# Minibinder mutations against the kinase BtrW

Target, the bacterial serine/threonine-protein kinase BtrW: MVNEAWIELKNNLSELERLSLALEEFGYSHHLPLKTIMDVNLALDEIFTNIVSYGFEDHDEHLISIYLLIKGKELNIRVEDDGTPFNPLEVPEPDLNAPLEERKTGGLGIHFVRKMMEELKYERQQGKNVLLLKKKLN

Starting minibinder, 90 residues: SEMDELLERLRKARGDPKEFRKVGREILKKYGEEFGGFKYDDDDDDDDDEYFYFVLRMVLRRYARKNGDQKAKVRMLLKLVDEAIRKLQQ

Modelled complex:
Amino acid sequence: MVNEAWIELKNNLSELERLSLALEEFGYSHHLPLKTIMDVNLALDEIFTNIVSYGFEDHDEHLISIYLLIKGKELNIRVEDDGTPFNPLEVPEPDLNAPLEERKTGGLGIHFVRKMMEELKYERQQGKNVLLLKKKLN
Amino acid sequence: SEMDELLERLRKARGDPKEFRKVGREILKKYGEEFGGFKYDDDDDDDDDEYFYFVLRMVLRRYARKNGDQKAKVRMLLKLVDEAIRKLQQ
């Protein structure tokens, strides 16, 4: 049984189904609670959506890599992309009083992700955006 | 078309949070695995309204991506969900 997995995804929202299937398989293989996998799926859905929606300025295909590692009682998650510098944790909260076309909803998701994760940290490393997440497994 | 009926009921539940949640739970129970990638148990005593709305948000987004003729209705529903989330986060 391998304590780690990695998944490579295209910068396309249709890849979210592949991500969910990989998370389900990883969780089953490691006997993780269904709630834990559901929390991670929700968090990565929001993060991946932000990266795809805001993280690339061209129309070229790019790869987003997600690395999973169980270390002790923590699930460590690393999300990498090769886009221009973009910190998905800095998307502002929407102004619901603004006209609908001016509302941006990415900040609602990140606020929620912060509540579900033990750690959530962005770094720019060697030409890549790197997002680090930790989830307790108990 | 069962999903179409549920989406219409969800739209009509605007302004009634209890009915909105009830219909949303029906959607999650019936379609959560297909569009959300995990099972949603109707015996789930989850009292976290914010969590419920984010699960519903994920399912609705994925549904709309696969059902383009429903995008406008789902986009409106997603705005209602986002408003509810914002109120809970205040």

The site on BtrW is mostly helical. It includes hydrophobic Met38, Leu42, Leu108 and Phe112, acidic Glu17, Asp45 and Glu46, and a loop carrying Leu96. The binder meets it chiefly through helices 3 and 4.

All structures and binding effects here are computed, not measured. Each mutant is built on and compared with the reference, the best design so far. Mutations are always in the binder.

## Met58Val

Met58, in helix 3, packs against the target's Leu42 and Asp45. Met58Val seems not to matter for predicted binding, and is not kept. Valine reaches only Asp45, but binder Phe38 picks up Leu42, which may compensate.

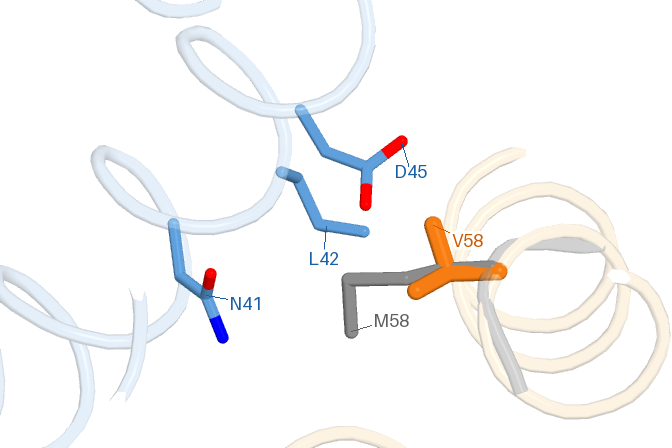
Met58Val beside target Asn41, Leu42 and Asp45, with the old side chain gray, the new one orange and target residues blue. Only one of the repeated predictions is pictured each time, with dashes for its possible hydrogen bonds; the text follows the consensus of the predictions, so the two can differ.

## Phe38Trp

The binder's loop residue Phe38 rests on the target's Met38. The predicted effect of Phe38Trp on binding is neutral, so phenylalanine stays. Tryptophan touches the same methionine and finds no new partner for its larger ring.

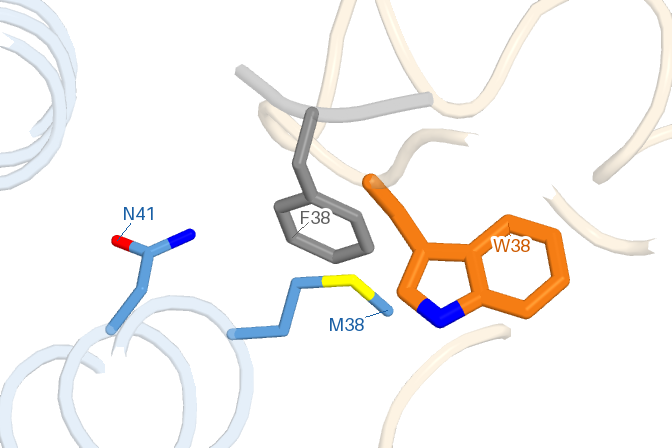
Phe38Trp with target Met38 and Asn41.

## Glu50Asp and Phe54Ala

In helix 3, Glu50 touches target Phe112 and forms a salt bridge with Lys115, while Phe54 lies against Glu46, Leu108, Gly109 and Phe112. The pair is a predicted loss for binding and is dropped. Aspartate keeps both contacts, whereas alanine touches only target Leu42 and Phe112. Lost aromatic packing is the likelier cause, though neither mutation is tested alone.

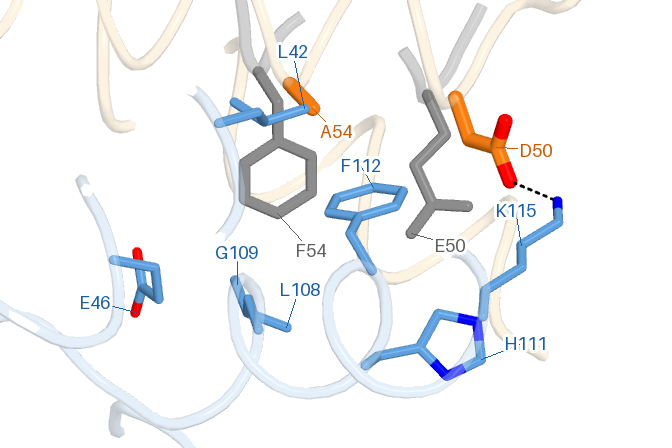
Phe54Ala and Glu50Asp near target Glu46, Leu108, Phe112 and Lys115.

## Lys79Ile and Arg86Ser

In helix 4, Lys79 has no steady partner, while Arg86 hydrogen-bonds to the backbone of target Pro94 and packs against Leu96. Swap in Lys79Ile and Arg86Ser and the binder ends up weaker in the prediction, so neither is kept. Isoleucine reaches target Leu100, but serine only grazes Leu96 and Leu108. Shortening residue 86 may cost more than the new contact returns, though the two effects cannot be separated.

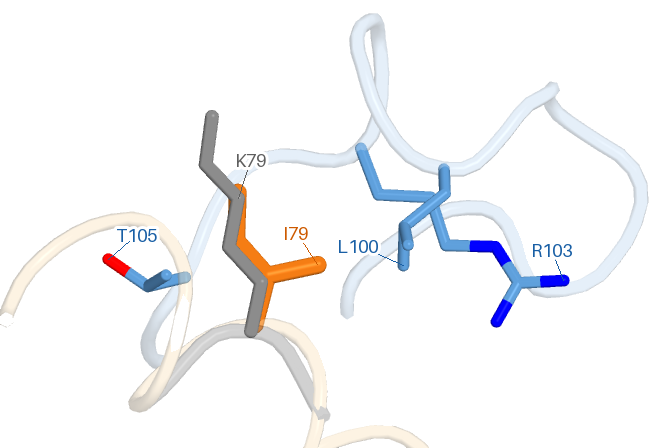
Lys79Ile with target Leu100, Arg103 and Thr105.

## Asp44Leu

Asp44 sits in an aspartate-rich binder loop and makes no lasting target contact. Asp44Leu seems to help predicted binding, and this mutant becomes the reference. Leucine packs against target Lys35 and Met38. It probably extends the hydrophobic interface, covering methionine and the nonpolar stem of lysine as a short carboxylate cannot.

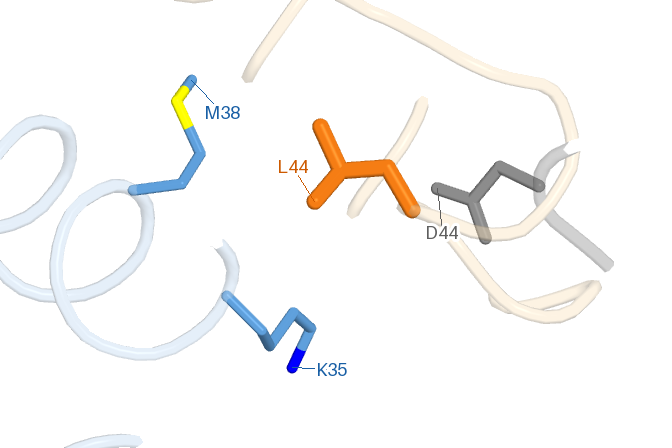
Asp44Leu at target Lys35 and Met38, with the old binder laid onto the new pose.

## Gln89Leu

Gln89, near the end of helix 4, hydrogen-bonds to the backbone of target Leu108 and packs against Leu108 and His111. The computed effect of Gln89Leu on binding is negative, so glutamine stays. Leucine retains only His111. Without an amide it cannot make the hydrogen bond, which likely explains the drop.

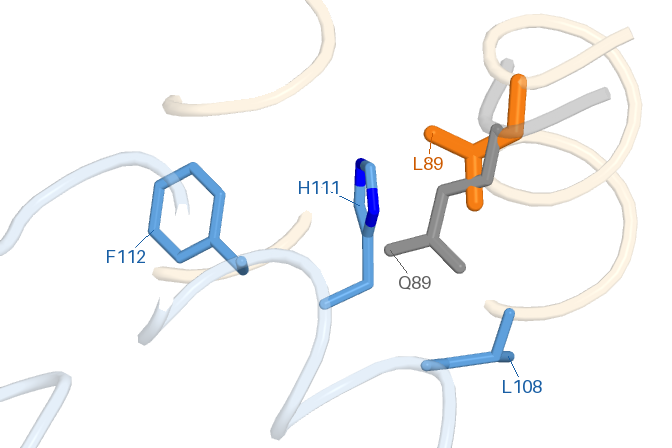
Gln89Leu with target Leu108, His111 and Phe112.

## Glu50Ala and Arg57Gln

Glu50 pairs with target Lys115 and touches Phe112, and Arg57, also in helix 3, pairs with Glu46. Together the mutations are a large predicted loss for binding and are discarded. Alanine merely brushes target Phe112, and glutamine Thr105. Both salt bridges vanish, as does the one from binder Arg61 to Glu46. Lost charge pairing is a plausible cause, with each mutation's share unknown.

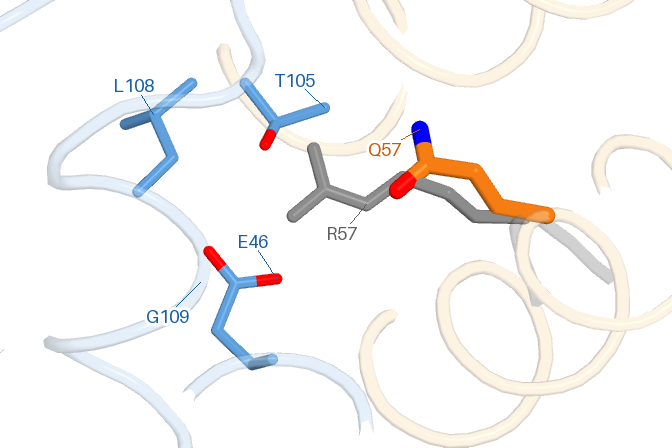
Arg57Gln with target Glu46, Thr105, Leu108 and Gly109.

## Met58Val, repeated

In the reference carrying Leu44, Met58 still packs against target Leu42 and Asp45. Swap in Met58Val and predicted binding stays about level with the reference, which is retained. Again valine keeps only Asp45 while binder Phe38 reaches Leu42, suggesting that a neighbor can cover for a smaller nonpolar residue.

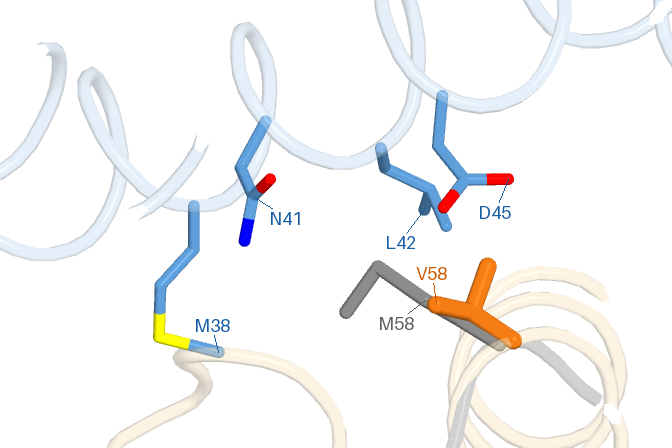
Met58Val with target Met38, Asn41, Leu42 and Asp45.

## Arg62Phe and Gln89Met

Arg62, in helix 3, packs against target Leu16, hydrogen-bonds to Ser20 and forms a salt bridge with Asp45. Gln89 holds target Leu108 and His111. The double mutation seems to hurt predicted binding badly and is dropped. The mutant cannot be placed reliably on the target, so its contacts are unknown. Both replacements remove polar groups that may anchor the binder, and either could be responsible.

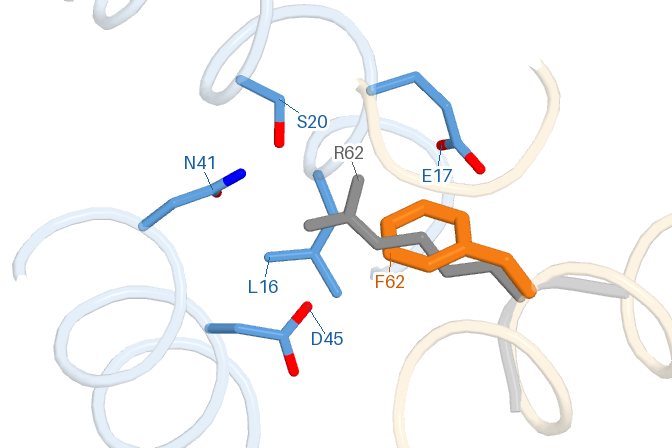
Arg62Phe laid onto the earlier design's pose, with target Leu16, Ser20 and Asp45.

## Phe38Met

Binder Phe38 has one partner, the target's Met38. The modelled effect of Phe38Met on binding is neutral, and the reference is unchanged. The flexible side chain spreads over target Ile37, Met38 and Asn41 to no evident advantage. As with tryptophan, another large hydrophobic residue appears to serve equally well.

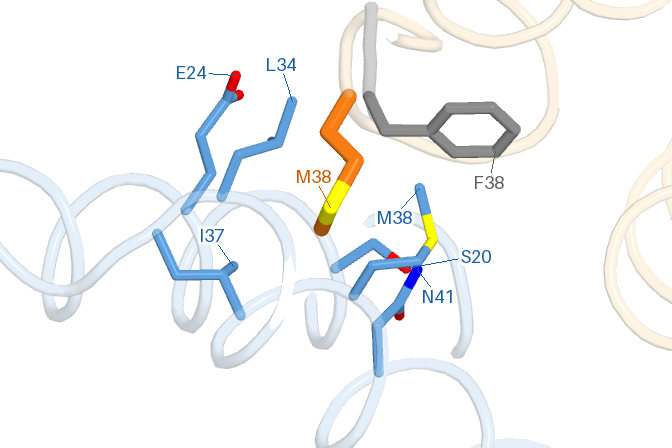
Phe38Met with target Ile37, Met38 and Asn41.

## Arg86Tyr

In the current reference, Arg86 packs against target Leu108 and lies near the like-charged Arg103. Arg86Tyr is predicted to be binding-neutral and is not adopted. Tyrosine removes that charge and packs against target Pro94, Leu96 and Leu108. Meanwhile binder Arg65 loses its backbone hydrogen bond to Leu13, but the contacts do not clearly explain the tie.

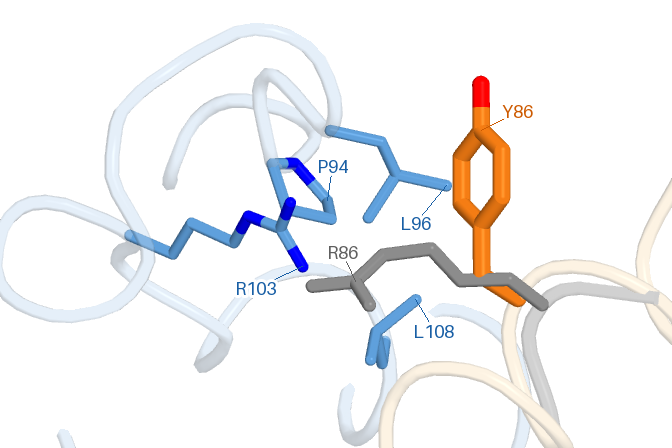
Arg86Tyr with target Pro94, Leu96, Arg103 and Leu108.

## Met58Arg

Met58 lies against target Leu42 and Asp45. Swap in Met58Arg and the binder ends up much weaker in the prediction, so methionine stays. Arginine forms a salt bridge with target Asp45, hydrogen-bonds to Ser20 and Asn41, and packs against Met38, Asn41 and Leu42. However, binder Gly36 loses its backbone bond to Asn41, and binder Tyr51 leaves Met38. Since valine is tolerated, a bulky, charged group probably crowds this spot and is costly to bury.

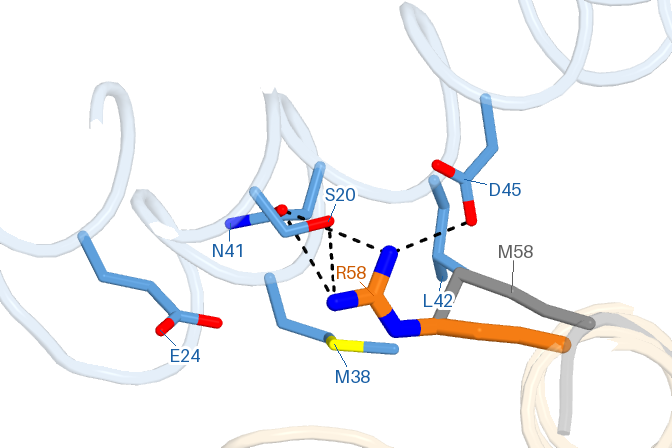
Met58Arg with target Ser20, Asn41, Leu42 and Asp45.

## Arg57Tyr

Arg57 forms a salt bridge with target Glu46. Arg57Tyr seems to hurt predicted binding severely and is discarded. Tyrosine packs against target Thr105 and the pose shifts, with binder Leu44 leaving Lys35 and Met38, and binder Gly36 leaving Asn41. Together with the mutant containing Arg57Gln, this suggests that the positive charge helps position helix 3.

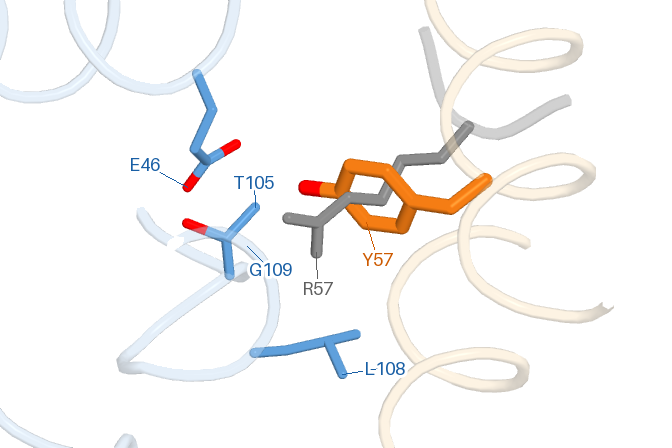
Arg57Tyr with target Glu46, Thr105, Leu108 and Gly109.

## Lys79Val

In this reference, Lys79 packs against target Leu100. The predicted effect of Lys79Val on binding is negative, so lysine stays. Valine makes no steady contact and may simply be too short. Like the isoleucine tried earlier, it is also beta-branched, which tends to suit helices less well.

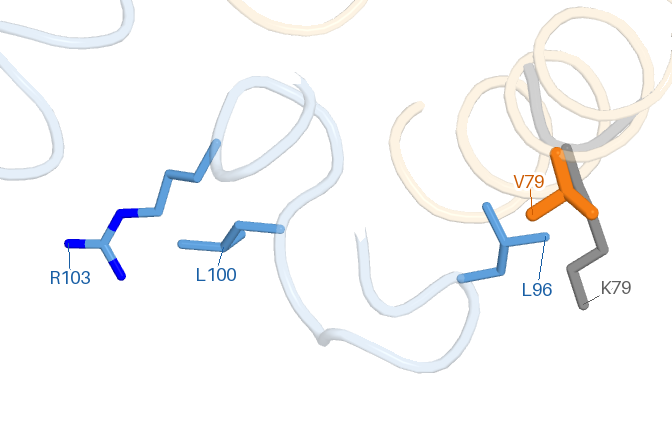
Lys79Val with target Leu96, Leu100 and Arg103.

## Arg65Glu

Arg65, in helix 3, packs against target Leu13, hydrogen-bonds to its backbone and pairs with Glu17. Arg65Glu is a computed loss for binding and is not kept. Glutamate retains only the packing. The reversal likely replaces attraction to target Glu17 with repulsion, which new polar contacts from binder Arg61 and Arg62 do not offset.

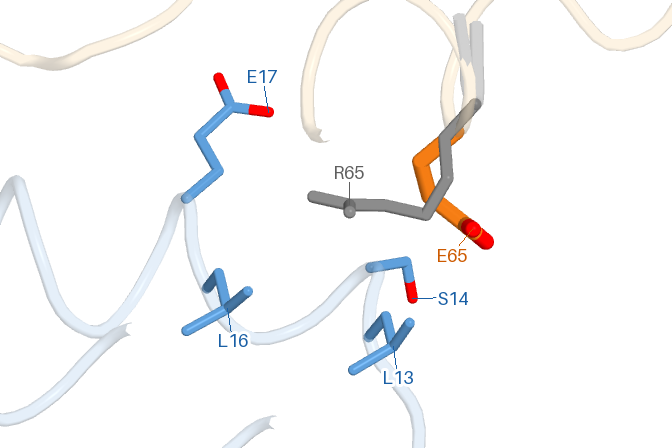
Arg65Glu with target Leu13, Ser14, Leu16 and Glu17.

## Asp41Ser and Val55Met

The binder's loop residue Asp41 has no steady partner, while Val55 in helix 3 packs against target Met38 and Leu42. Swap in Asp41Ser and Val55Met and the binder ends up stronger in the prediction, becoming the reference. Serine also stays clear of the target, methionine keeps valine's partners, and binder Tyr51 gains a hydrogen bond to the backbone of target Asp39. Methionine may fill the space better, or the loop may benefit from less negative charge; neither is tested alone.

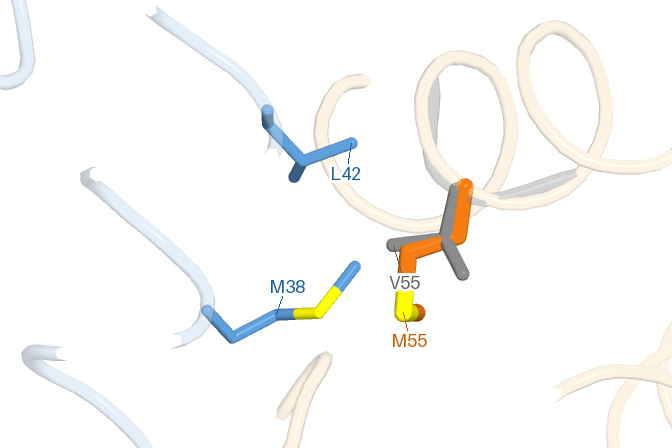
Val55Met with target Met38 and Leu42.

## The resulting design

The best design overall carries Asp41Ser, Asp44Leu and Val55Met: SEMDELLERLRKARGDPKEFRKVGREILKKYGEEFGGFKYSDDLDDDDDEYFYFMLRMVLRRYARKNGDQKAKVRMLLKLVDEAIRKLQQ

It is predicted to bind better than the starting design, with a confidently modelled interface.

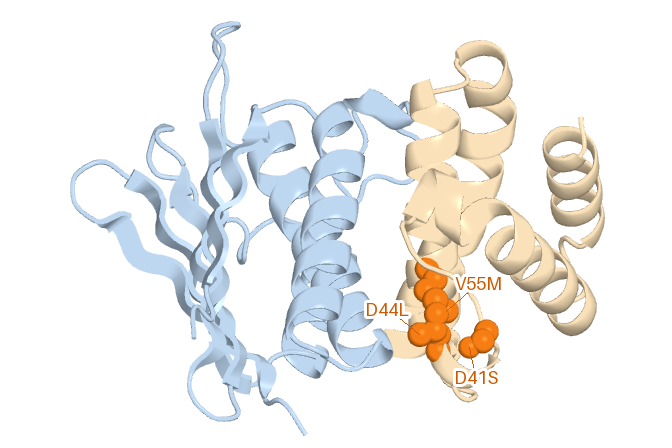
The final complex, with the target pale blue, the binder pale orange and side chains that differ from the start as orange spheres.

## What BtrW wants from a binder

The predictions favor hydrophobic cover over the target's Met38 and Leu42, supplied by binder Leu44, Tyr51, Met55 and Met58. Binder position 38 accepts phenylalanine, tryptophan or methionine, and position 58 accepts methionine or valine. An aromatic ring at 54 appears to suit target Leu108 and Phe112.

Around this core, they favor complementary charges: binder Arg57 and Arg61 at target Glu46, Arg62 at Asp45, Arg65 at Glu17, and an acidic residue 50 at Lys115. The single-mutation evidence is for positions 57 and 65. On helix 4, they favor glutamine at 89 for the backbone of target Leu108, lysine over valine at 79, and a large residue such as arginine or tyrosine at 86.

They disfavor neutralizing or reversing the paired charges, replacing hydrogen-bonding side chains with nonpolar ones at those anchor points, and putting arginine at 58, however many contacts it appears to add.